Q: The target is a heavy-metal-associated domain-containing protein from an unclassified Halobacillus.

Target sequence: MKEMTLKVKEITGPSDKDIITDNLAAVWGVRSTKVNAPLGEVTISYNEEAASRVDIEQAVKNAGFTLI

Starting antibody Fv, numbered sequentially along each chain: VH: EVKLVESGGGLVQPGGSLRLSCATSGFTFGDYLMAWVRQPPGKALEWLAFIWSKLSDSTTDYSASVKGRFTISRDNSQSILYLQMNTLRAEDSATYYCARWPSYKNPDSYWGQGTLVTVSA VL: QVLMTQTPLSLPVSLGDQASISCRSSQSLLVSKGFSALEWYLQKPGQSPKLLIYKASNRASGVPDRFSGSGSGTDFTLKISRVEAEDLGVYYCFQDRFMSATFGGGTKLEIK

In silico complex, binder last:
């Protein structure tokens, strides 16, 4: 079980948090997602044997958000 | 059957504190986005706070009108939502509702019947 | 601060009429997934609010098809094709695209 923090451009409100969290929850191996909207940070707890960093980054991009 | 029941409202003096409770049943409480919304008598609804699911680390969001004075929290083992209200003012007088809030994947909404808070000298 | 302006404030109707209620946001409510973060609620006298419409145009479970939501971005409309007595009350739009999330001021649907 690992944790990573991604910097995400423009998380502006609760609807963005909901979209990001939902897209990450669909990734096999993701256990939890914590969004700090003012800082633009998304912290993911995940099983590294089930999901790679690339899988998690792609899920954020697929949600329509830009990684910094 | 989803049920939400608020309690803890009453009469309080300005500067005082109250803790509201929302007892829930009929769903897996920890999985859902929860909210507090208030309505002064004869006035519009005002959103106050969100608390996110257990899997979202129960992160919180607050309206500017209550940030720093009110604290939303949840007890997932007892299925109870709370609102701690400190430094109460006359403009905080309202009926307070708890709600299971619609989300991107779970668009259903359920509200309690409300509890009245009156802040008066 | 996002301003949510509802018009009209009061909408008197006869039963069976079509009703149309407007909600305007000072900023676009469009999200990255291409929908607008806009909901409609009905509050009947003495009752808690109930969700009617989410994502601007989707009816919530159990909501009759005489209710329809339309619009995108900043301008939104709720229509009731044939008003029934159970439809009377105050209608609110709501956005959570931005912090702080905001209800509109409400539109009271009432009998002439």
């Amino acid at each position: 079980m690992k944790e990573m923090t991604l910097k995400v451009k423009e998380i502006t409100g609760p609807s963005d948090k909901d979209i990001i969290t939902d897209n990450l929850a669909a990734v096999w191996g993701v256990r939890s997602t914590k969004v700090n909207a003012p800082l633009g940070e998304v912290t993911i707890s995940y099983n590294e044997e089930a999901a790679s960093r690339v899988d998690i980054e792609q899920a954020v991009k697929n949600a329509g958000f830009t990684l910094i | 059957e989803v049920k939400l029941v608020e309690s803890g409202g009453g009469l309080v003096q300005p500067g005082g504190s109250l803790r509201l409770s929302c007892a829930t049943s009929g769903f897996t409480f920890g999985d859902y986005l929860m909210a507090w919304v208030r309505q002064p008598p004869g006035k519009a609804l005002e959103w106050l706070a969100f608390i996110w699911s257990k899997l979202s680390d129960s992160t919180t969001d607050y309206s500017a009108s209550v940030k720093g004075r009110f604290t939303i929290s949840r007890d997932n083992s007892q299925s109870i939502l709370y609102l701690q209200m400190n430094t109460l003012r006359a403009e905080d007088s309202a009926t307070y509702y708890c709600a299971r809030w619609p989300s991107y994947k779970n668009p259903d909404s359920y509200w309690g019947q409300g509890t009245l808070v009156t802040v008066s000298a | 601060q996002v301003l949510m302006t509802q018009t009209p404030l009061s909408l008197p109707v006869s039963l069976g009429d079509q009703a149309s209620i407007s909600c305007r946001s000072s900023q676009s409510l469009l999200v990255s997934k291409g929908f607008s973060a806009l909901e409609w609620y009905l509050q009947k006298p003495g009752q808690s609010p109930k969700l009617l419409i989410y994502k601007a145009s989707n009816r919530a479970s159990g909501v009759p098809d005489r209710f329809s939501g339309s619009g995108s971005g900043t301008d939104f409309t709720l229509k009731i094709s044939r008003v029934e007595a159970e439809d009377l009350g105050v209608y609110y739009c709501f956005q959570d695209r931005f912090m702080s999330a905001t209800f509109g001021g409400g539109t009271k649907l009432e009998i002439k």

A: The structures and binding effects described here are computed predictions, not measurements.

Q: Light-chain D96, in CDR-L3, rests against target P14 and hydrogen-bonds to S15 through its backbone. True or false: the D96→Y variant binds less tightly than the starting design.

A: True, it is predicted to bind far less tightly, and no reliable pose emerges. Tyrosine may be too bulky for so close a backbone approach.

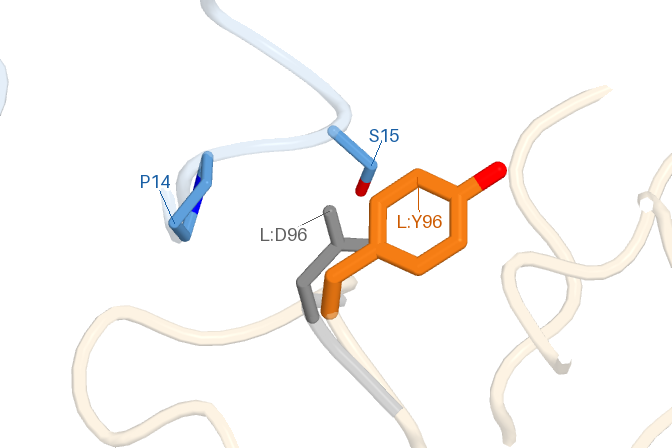
Light-chain D96→Y near target P14 and S15, with the old side chain gray, the new one orange and target residues blue. Dashes in these pictures mark polar contacts in a single prediction; the text follows the consensus of the predictions, so the two can differ.

Q: Light-chain R97 hydrogen-bonds to target T12 and G13 and forms a salt bridge with D16. Does R97→Q enhance binding?

A: No, predicted binding drops sharply, with no dependable pose. Neutral glutamine presumably cannot replace the charge pairing.

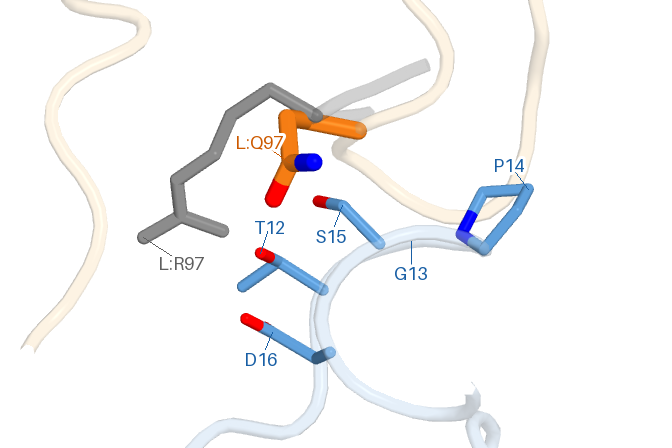
Light-chain R97→Q beside target T12 through D16.

Q: Heavy-chain T59, in CDR-H2, leans on target K34. Is T59→L an upgrade?

A: No, it's a large predicted downgrade, and the complex cannot be placed confidently. A larger side chain without a hydroxyl may suit this lysine-lined spot poorly.

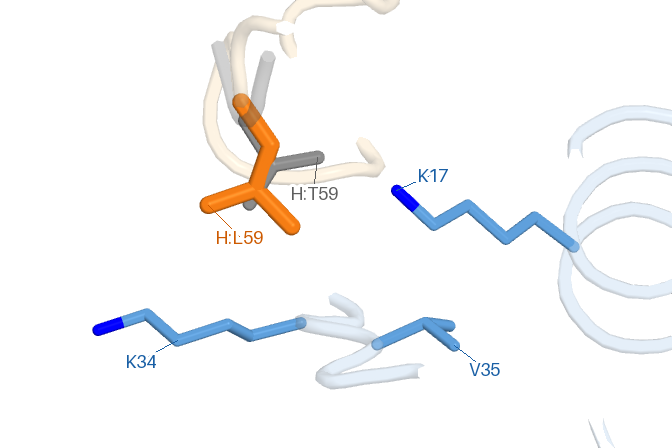
Heavy-chain T59→L with target K17, K34 and V35.

Q: Heavy-chain K105 grazes target D22, while light-chain M99 touches P14 and shares a backbone hydrogen bond with T12. Does K105→R + M99→F leave binding better or worse?

A: Better, by prediction, and this becomes the incumbent. Heavy-chain R105 forms a salt bridge with target D22. Light-chain F99 keeps the backbone bond and spreads across target T12, G13, P14, K17 and A37. The ring plausibly fills that surface better, though this variant cannot apportion credit.

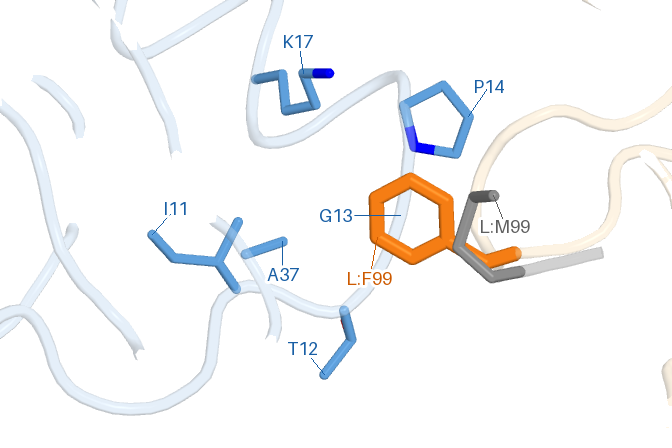
Light-chain M99→F among target T12, G13, P14, K17 and A37.

Q: With light-chain F99 covering that patch, what happens to binding in the F99→K variant?

A: It is expected to fall steeply. Only the backbone bond to target T12 survives at this position. The pose shifts, and heavy-chain W52 leaves target K17 and D18. The ring's nonpolar packing seems to steady the interface.

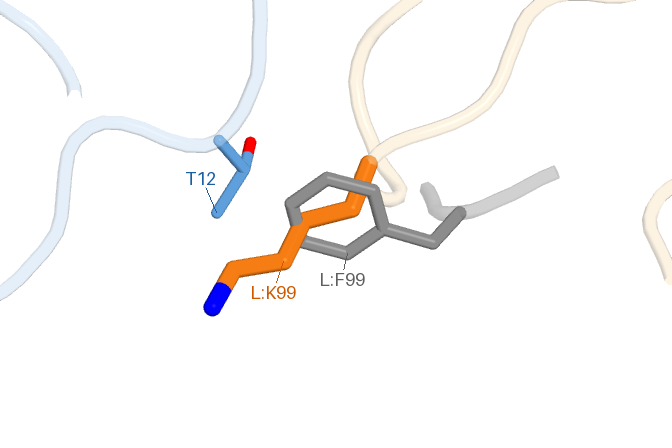
Light-chain F99→K beside target T12, with the old binder laid onto the new pose.

Q: Suppose someone swaps in light-chain R97→E, where arginine engages target T12 and D16. Would that be an upgrade?

A: No, a large predicted downgrade, without a trustworthy pose. Glutamate removes the positive charge and probably also repels target D16.

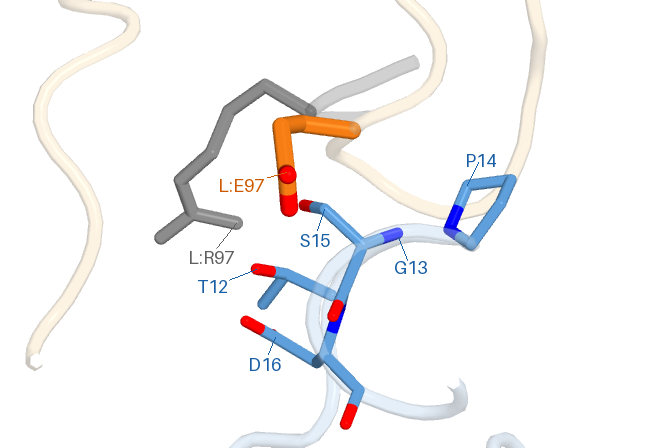
Light-chain R97→E beside target T12 through D16.

Q: Heavy-chain Y104, in CDR-H3, contacts target D22 and makes a backbone hydrogen bond to D18. True or false: Y104→L binds less tightly than the incumbent.

A: False; it is predicted to bind more tightly and is carried forward. Leucine keeps both contacts and adds packing against target D18 and I19. Its branched, nonpolar shape probably fits this helix face better.

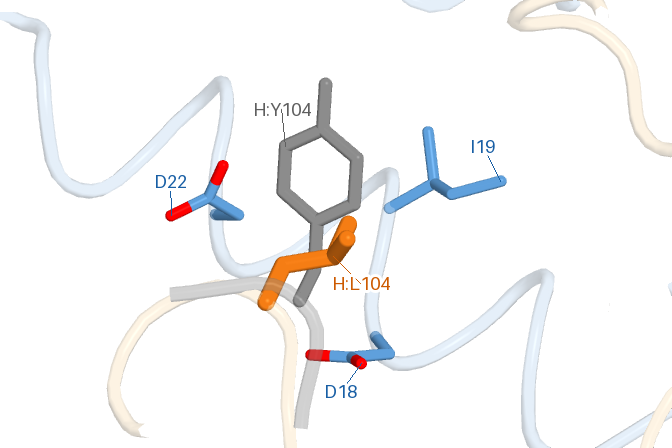
Heavy-chain Y104→L against target D18, I19 and D22.

Q: Heavy-chain S56 skims target T21, T33 and K34, and light-chain F98 brushes T12, G13 and P14. Does S56→A + F98→Y enhance binding?

A: Yes, it enhances predicted binding, and both substitutions stay. Heavy-chain A56 remains peripheral, but its neighbor L55 now reaches target T21 and A25. Light-chain Y98 settles against target T12. Either adjustment could be responsible.

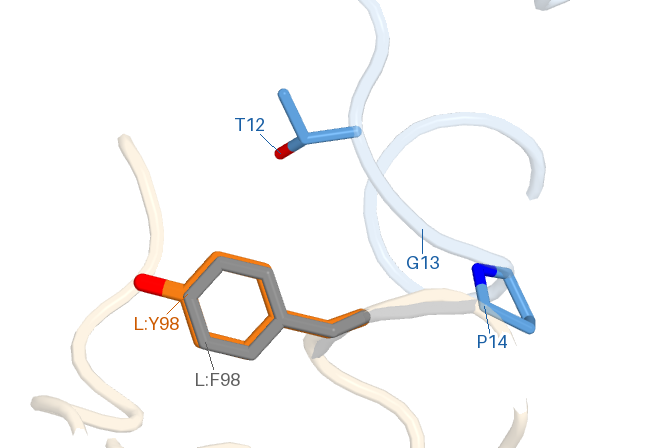
Light-chain F98→Y near target T12, G13 and P14.

Q: In this incumbent, heavy-chain T59 hydrogen-bonds to target K17. Is T59→V an upgrade?

A: No, it's a predicted downgrade. Valine rests on target K34 but cannot form the hydrogen bond. Since it nearly matches threonine in shape, the hydroxyl probably matters, with leucine's bulk perhaps explaining its larger loss.

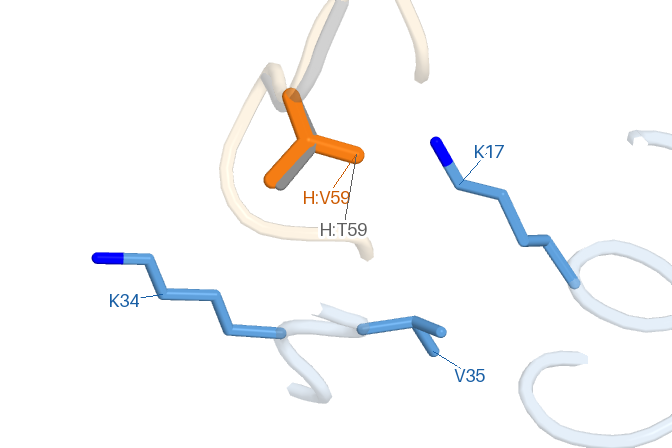
Heavy-chain T59→V with target K17, K34 and V35.

Q: Heavy-chain A56 lies lightly by target T21, T33 and K34, and light-chain F99 covers the P14 patch. Tell me whether A56→S + F99→H leaves binding better or worse.

A: Much worse in the prediction, with no credible pose. Serine was tolerated earlier, so suspicion falls on the smaller, more polar histidine ring, though it is not tested alone.

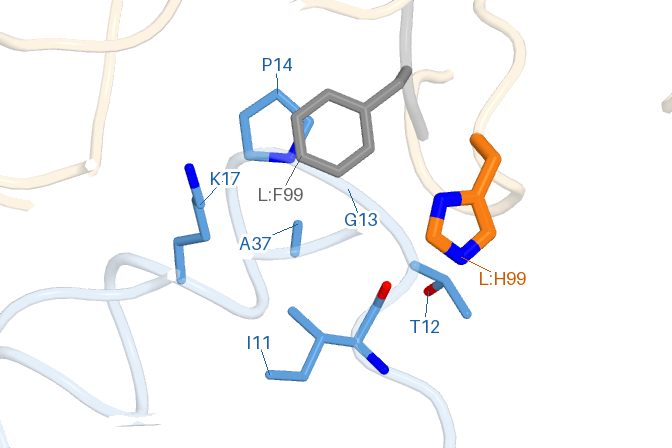
Light-chain F99→H among target T12, G13, P14, K17 and A37.

Q: Heavy-chain R105 holds target D22 by a salt bridge and a hydrogen bond, and light-chain F99 still covers its patch. What happens to binding with R105→K + F99→S?

A: Predicted binding goes down a long way. Heavy-chain K105 retains the salt bridge, whereas light-chain S99 keeps only the backbone bond to target T12. The lost ring packing is the likelier cause.

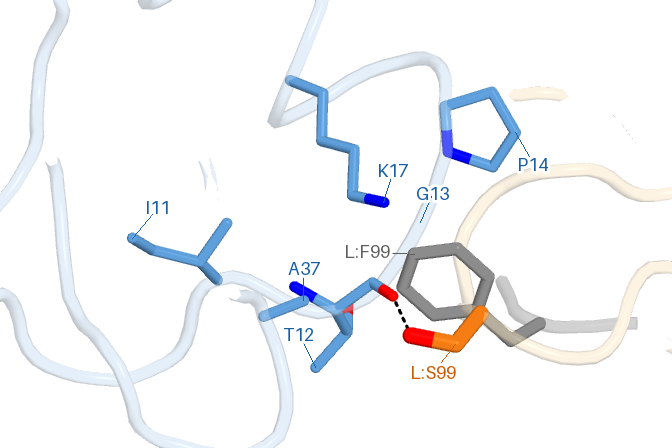
Light-chain F99→S among target T12, G13, P14, K17 and A37.

Q: Heavy-chain L55 touches target T21 and A25 and pairs backbones with T33; light-chain D96 meets P14 and S15. Would swapping in L55→V + D96→G be an upgrade?

A: No, more of a wash in predicted binding, so the incumbent stands. Both positions lose their packing but keep their backbone hydrogen bonds, which suggests those bonds matter more than the side chains.

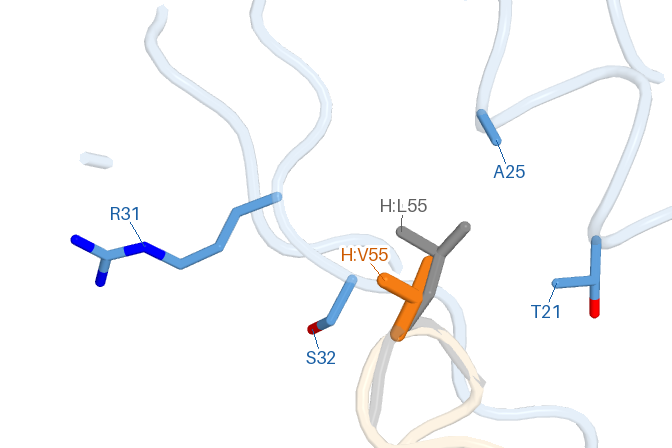
Heavy-chain L55→V near target T21, A25, R31 and S32.

Q: True or false: heavy-chain R105→G, replacing the arginine paired with target D22, binds less tightly than the incumbent.

A: False; predicted binding is roughly equal, and the arginine stays. Glycine hardly reaches target D22, so that salt bridge apparently adds little. This points to light-chain F99 as the main source of the earlier paired gain.

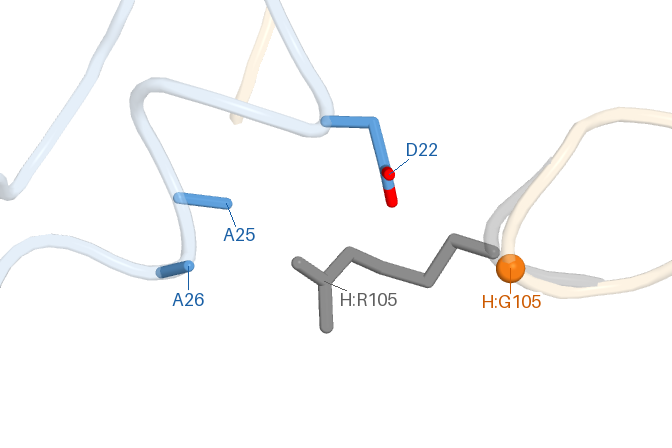
Heavy-chain R105→G near target D22, A25 and A26.

Q: Light-chain R97 engages target T12 and D16, and Y98 lies against T12. Does R97→I + Y98→F enhance binding?

A: No, it greatly reduces predicted binding. Light-chain F98 still touches target T12, and I97 makes backbone bonds to T12 and G13, but the D16 salt bridge is gone. That loss fits the other substitutions at 97, although the missing tyrosine hydroxyl may contribute.

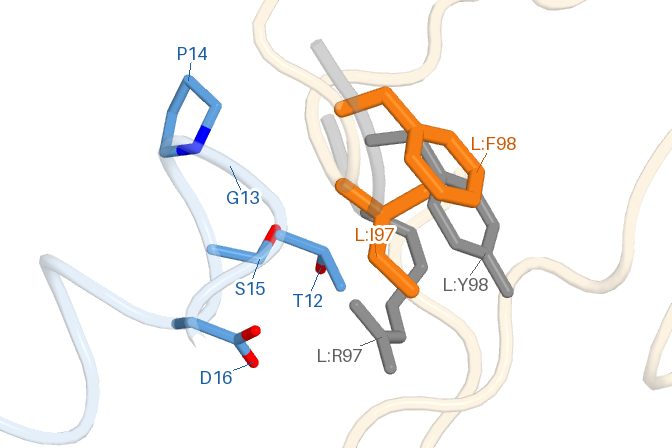
Light-chain R97→I + Y98→F beside target T12 through D16.

Q: Heavy-chain W52 lies across target P14, K17 and D18, and L104 across D18, I19 and D22. Is W52→Q + L104→R an upgrade?

A: No, it's a large predicted downgrade. Heavy-chain R104 keeps its packing and adds a salt bridge to target D22, but Q52 only grazes K17. Losing tryptophan's broad surface is the likelier explanation, though the two effects are not separated.

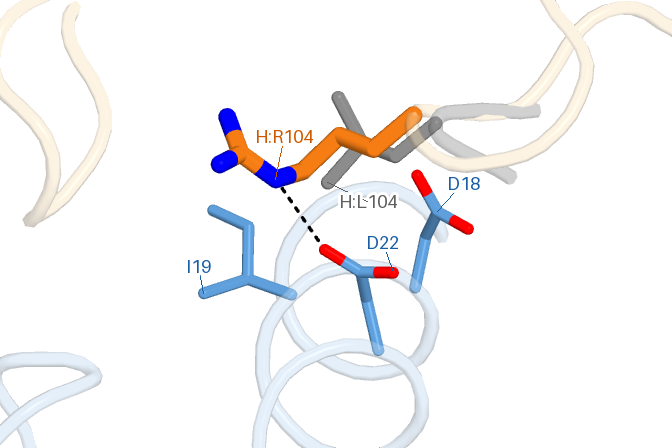
Heavy-chain L104→R against target D18, I19 and D22.

Q: Does heavy-chain L55→K, at the residue contacting target T21, A25 and T33, leave binding better or worse?

A: Neither; predicted binding looks about equal, and leucine is kept. Lysine gives up the packing but preserves the backbone bond to target T33, as valine did, so this side chain seems interchangeable.

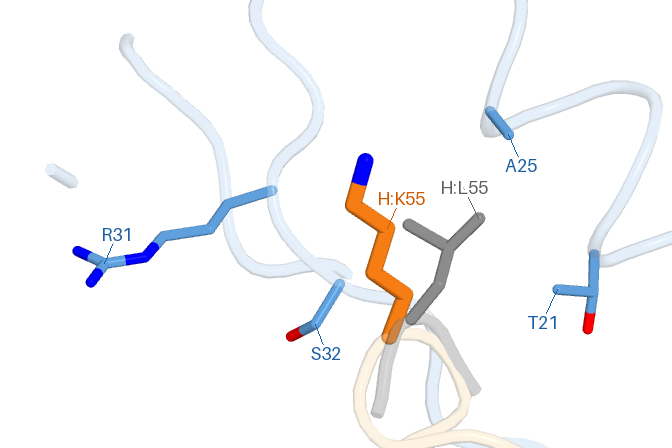
Heavy-chain L55→K near target T21, A25, R31 and S32.

Q: Heavy-chain L104 sits on target D18, I19 and D22, and light-chain R97 engages T12 and D16. What happens to binding with L104→K + R97→N?

A: It is predicted to fall sharply. Heavy-chain K104 gains a salt bridge to target D22 but stops packing on D18 and I19. Light-chain N97 makes backbone bonds to target T12 and G13 yet loses D16. Both may hurt, but losing this arginine alone was already very costly.

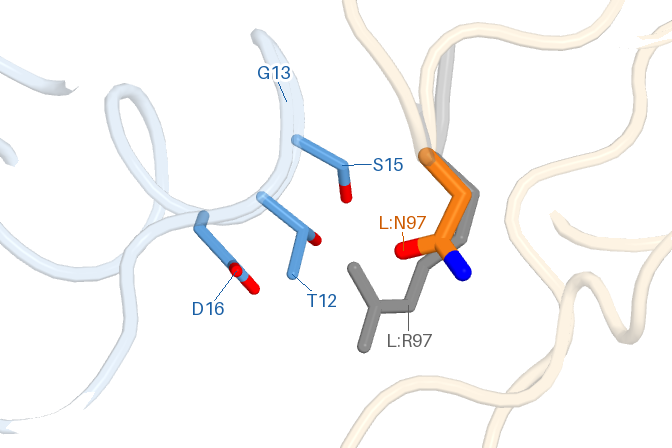
Light-chain R97→N beside target T12, G13, S15 and D16.

Q: Which design is best overall?

A: The one carrying heavy-chain S56→A + Y104→L + K105→R and light-chain F98→Y + M99→F. It has a confident modelled interface and is predicted to bind far better than the start.

Its sequence: VH: EVKLVESGGGLVQPGGSLRLSCATSGFTFGDYLMAWVRQPPGKALEWLAFIWSKLADSTTDYSASVKGRFTISRDNSQSILYLQMNTLRAEDSATYYCARWPSLRNPDSYWGQGTLVTVSA VL: QVLMTQTPLSLPVSLGDQASISCRSSQSLLVSKGFSALEWYLQKPGQSPKLLIYKASNRASGVPDRFSGSGSGTDFTLKISRVEAEDLGVYYCFQDRYFSATFGGGTKLEIK

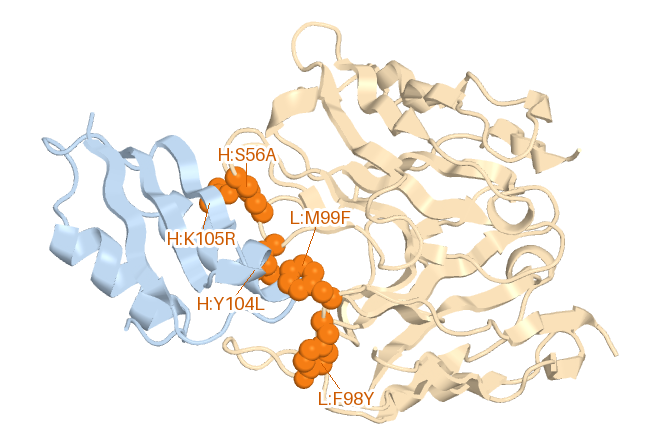
The final complex, with the target pale blue, the binder pale orange and side chains that differ from the start as orange spheres.

Q: What does this target want from a binder?

A: The predictions favor a close grip on the target's stretch from T12 to I19. Light-chain 97 should be arginine, facing target D16, and light-chain 99 a large nonpolar ring over the P14 patch. Heavy-chain 52 probably needs tryptophan's breadth, heavy-chain 104 does well with leucine against target I19, and heavy-chain 59 prefers threonine, whose hydroxyl reaches target K17. Heavy-chain A56 and light-chain Y98 are favored as a pair.

Heavy-chain 55 and light-chain 96 appear to work mainly through their backbones, and the salt bridge from heavy-chain 105 to target D22 looks optional. The predictions argue against bulk at light-chain 96, neutral or acidic residues at light-chain 97, polar residues at light-chain 99 and purely nonpolar ones at heavy-chain 59.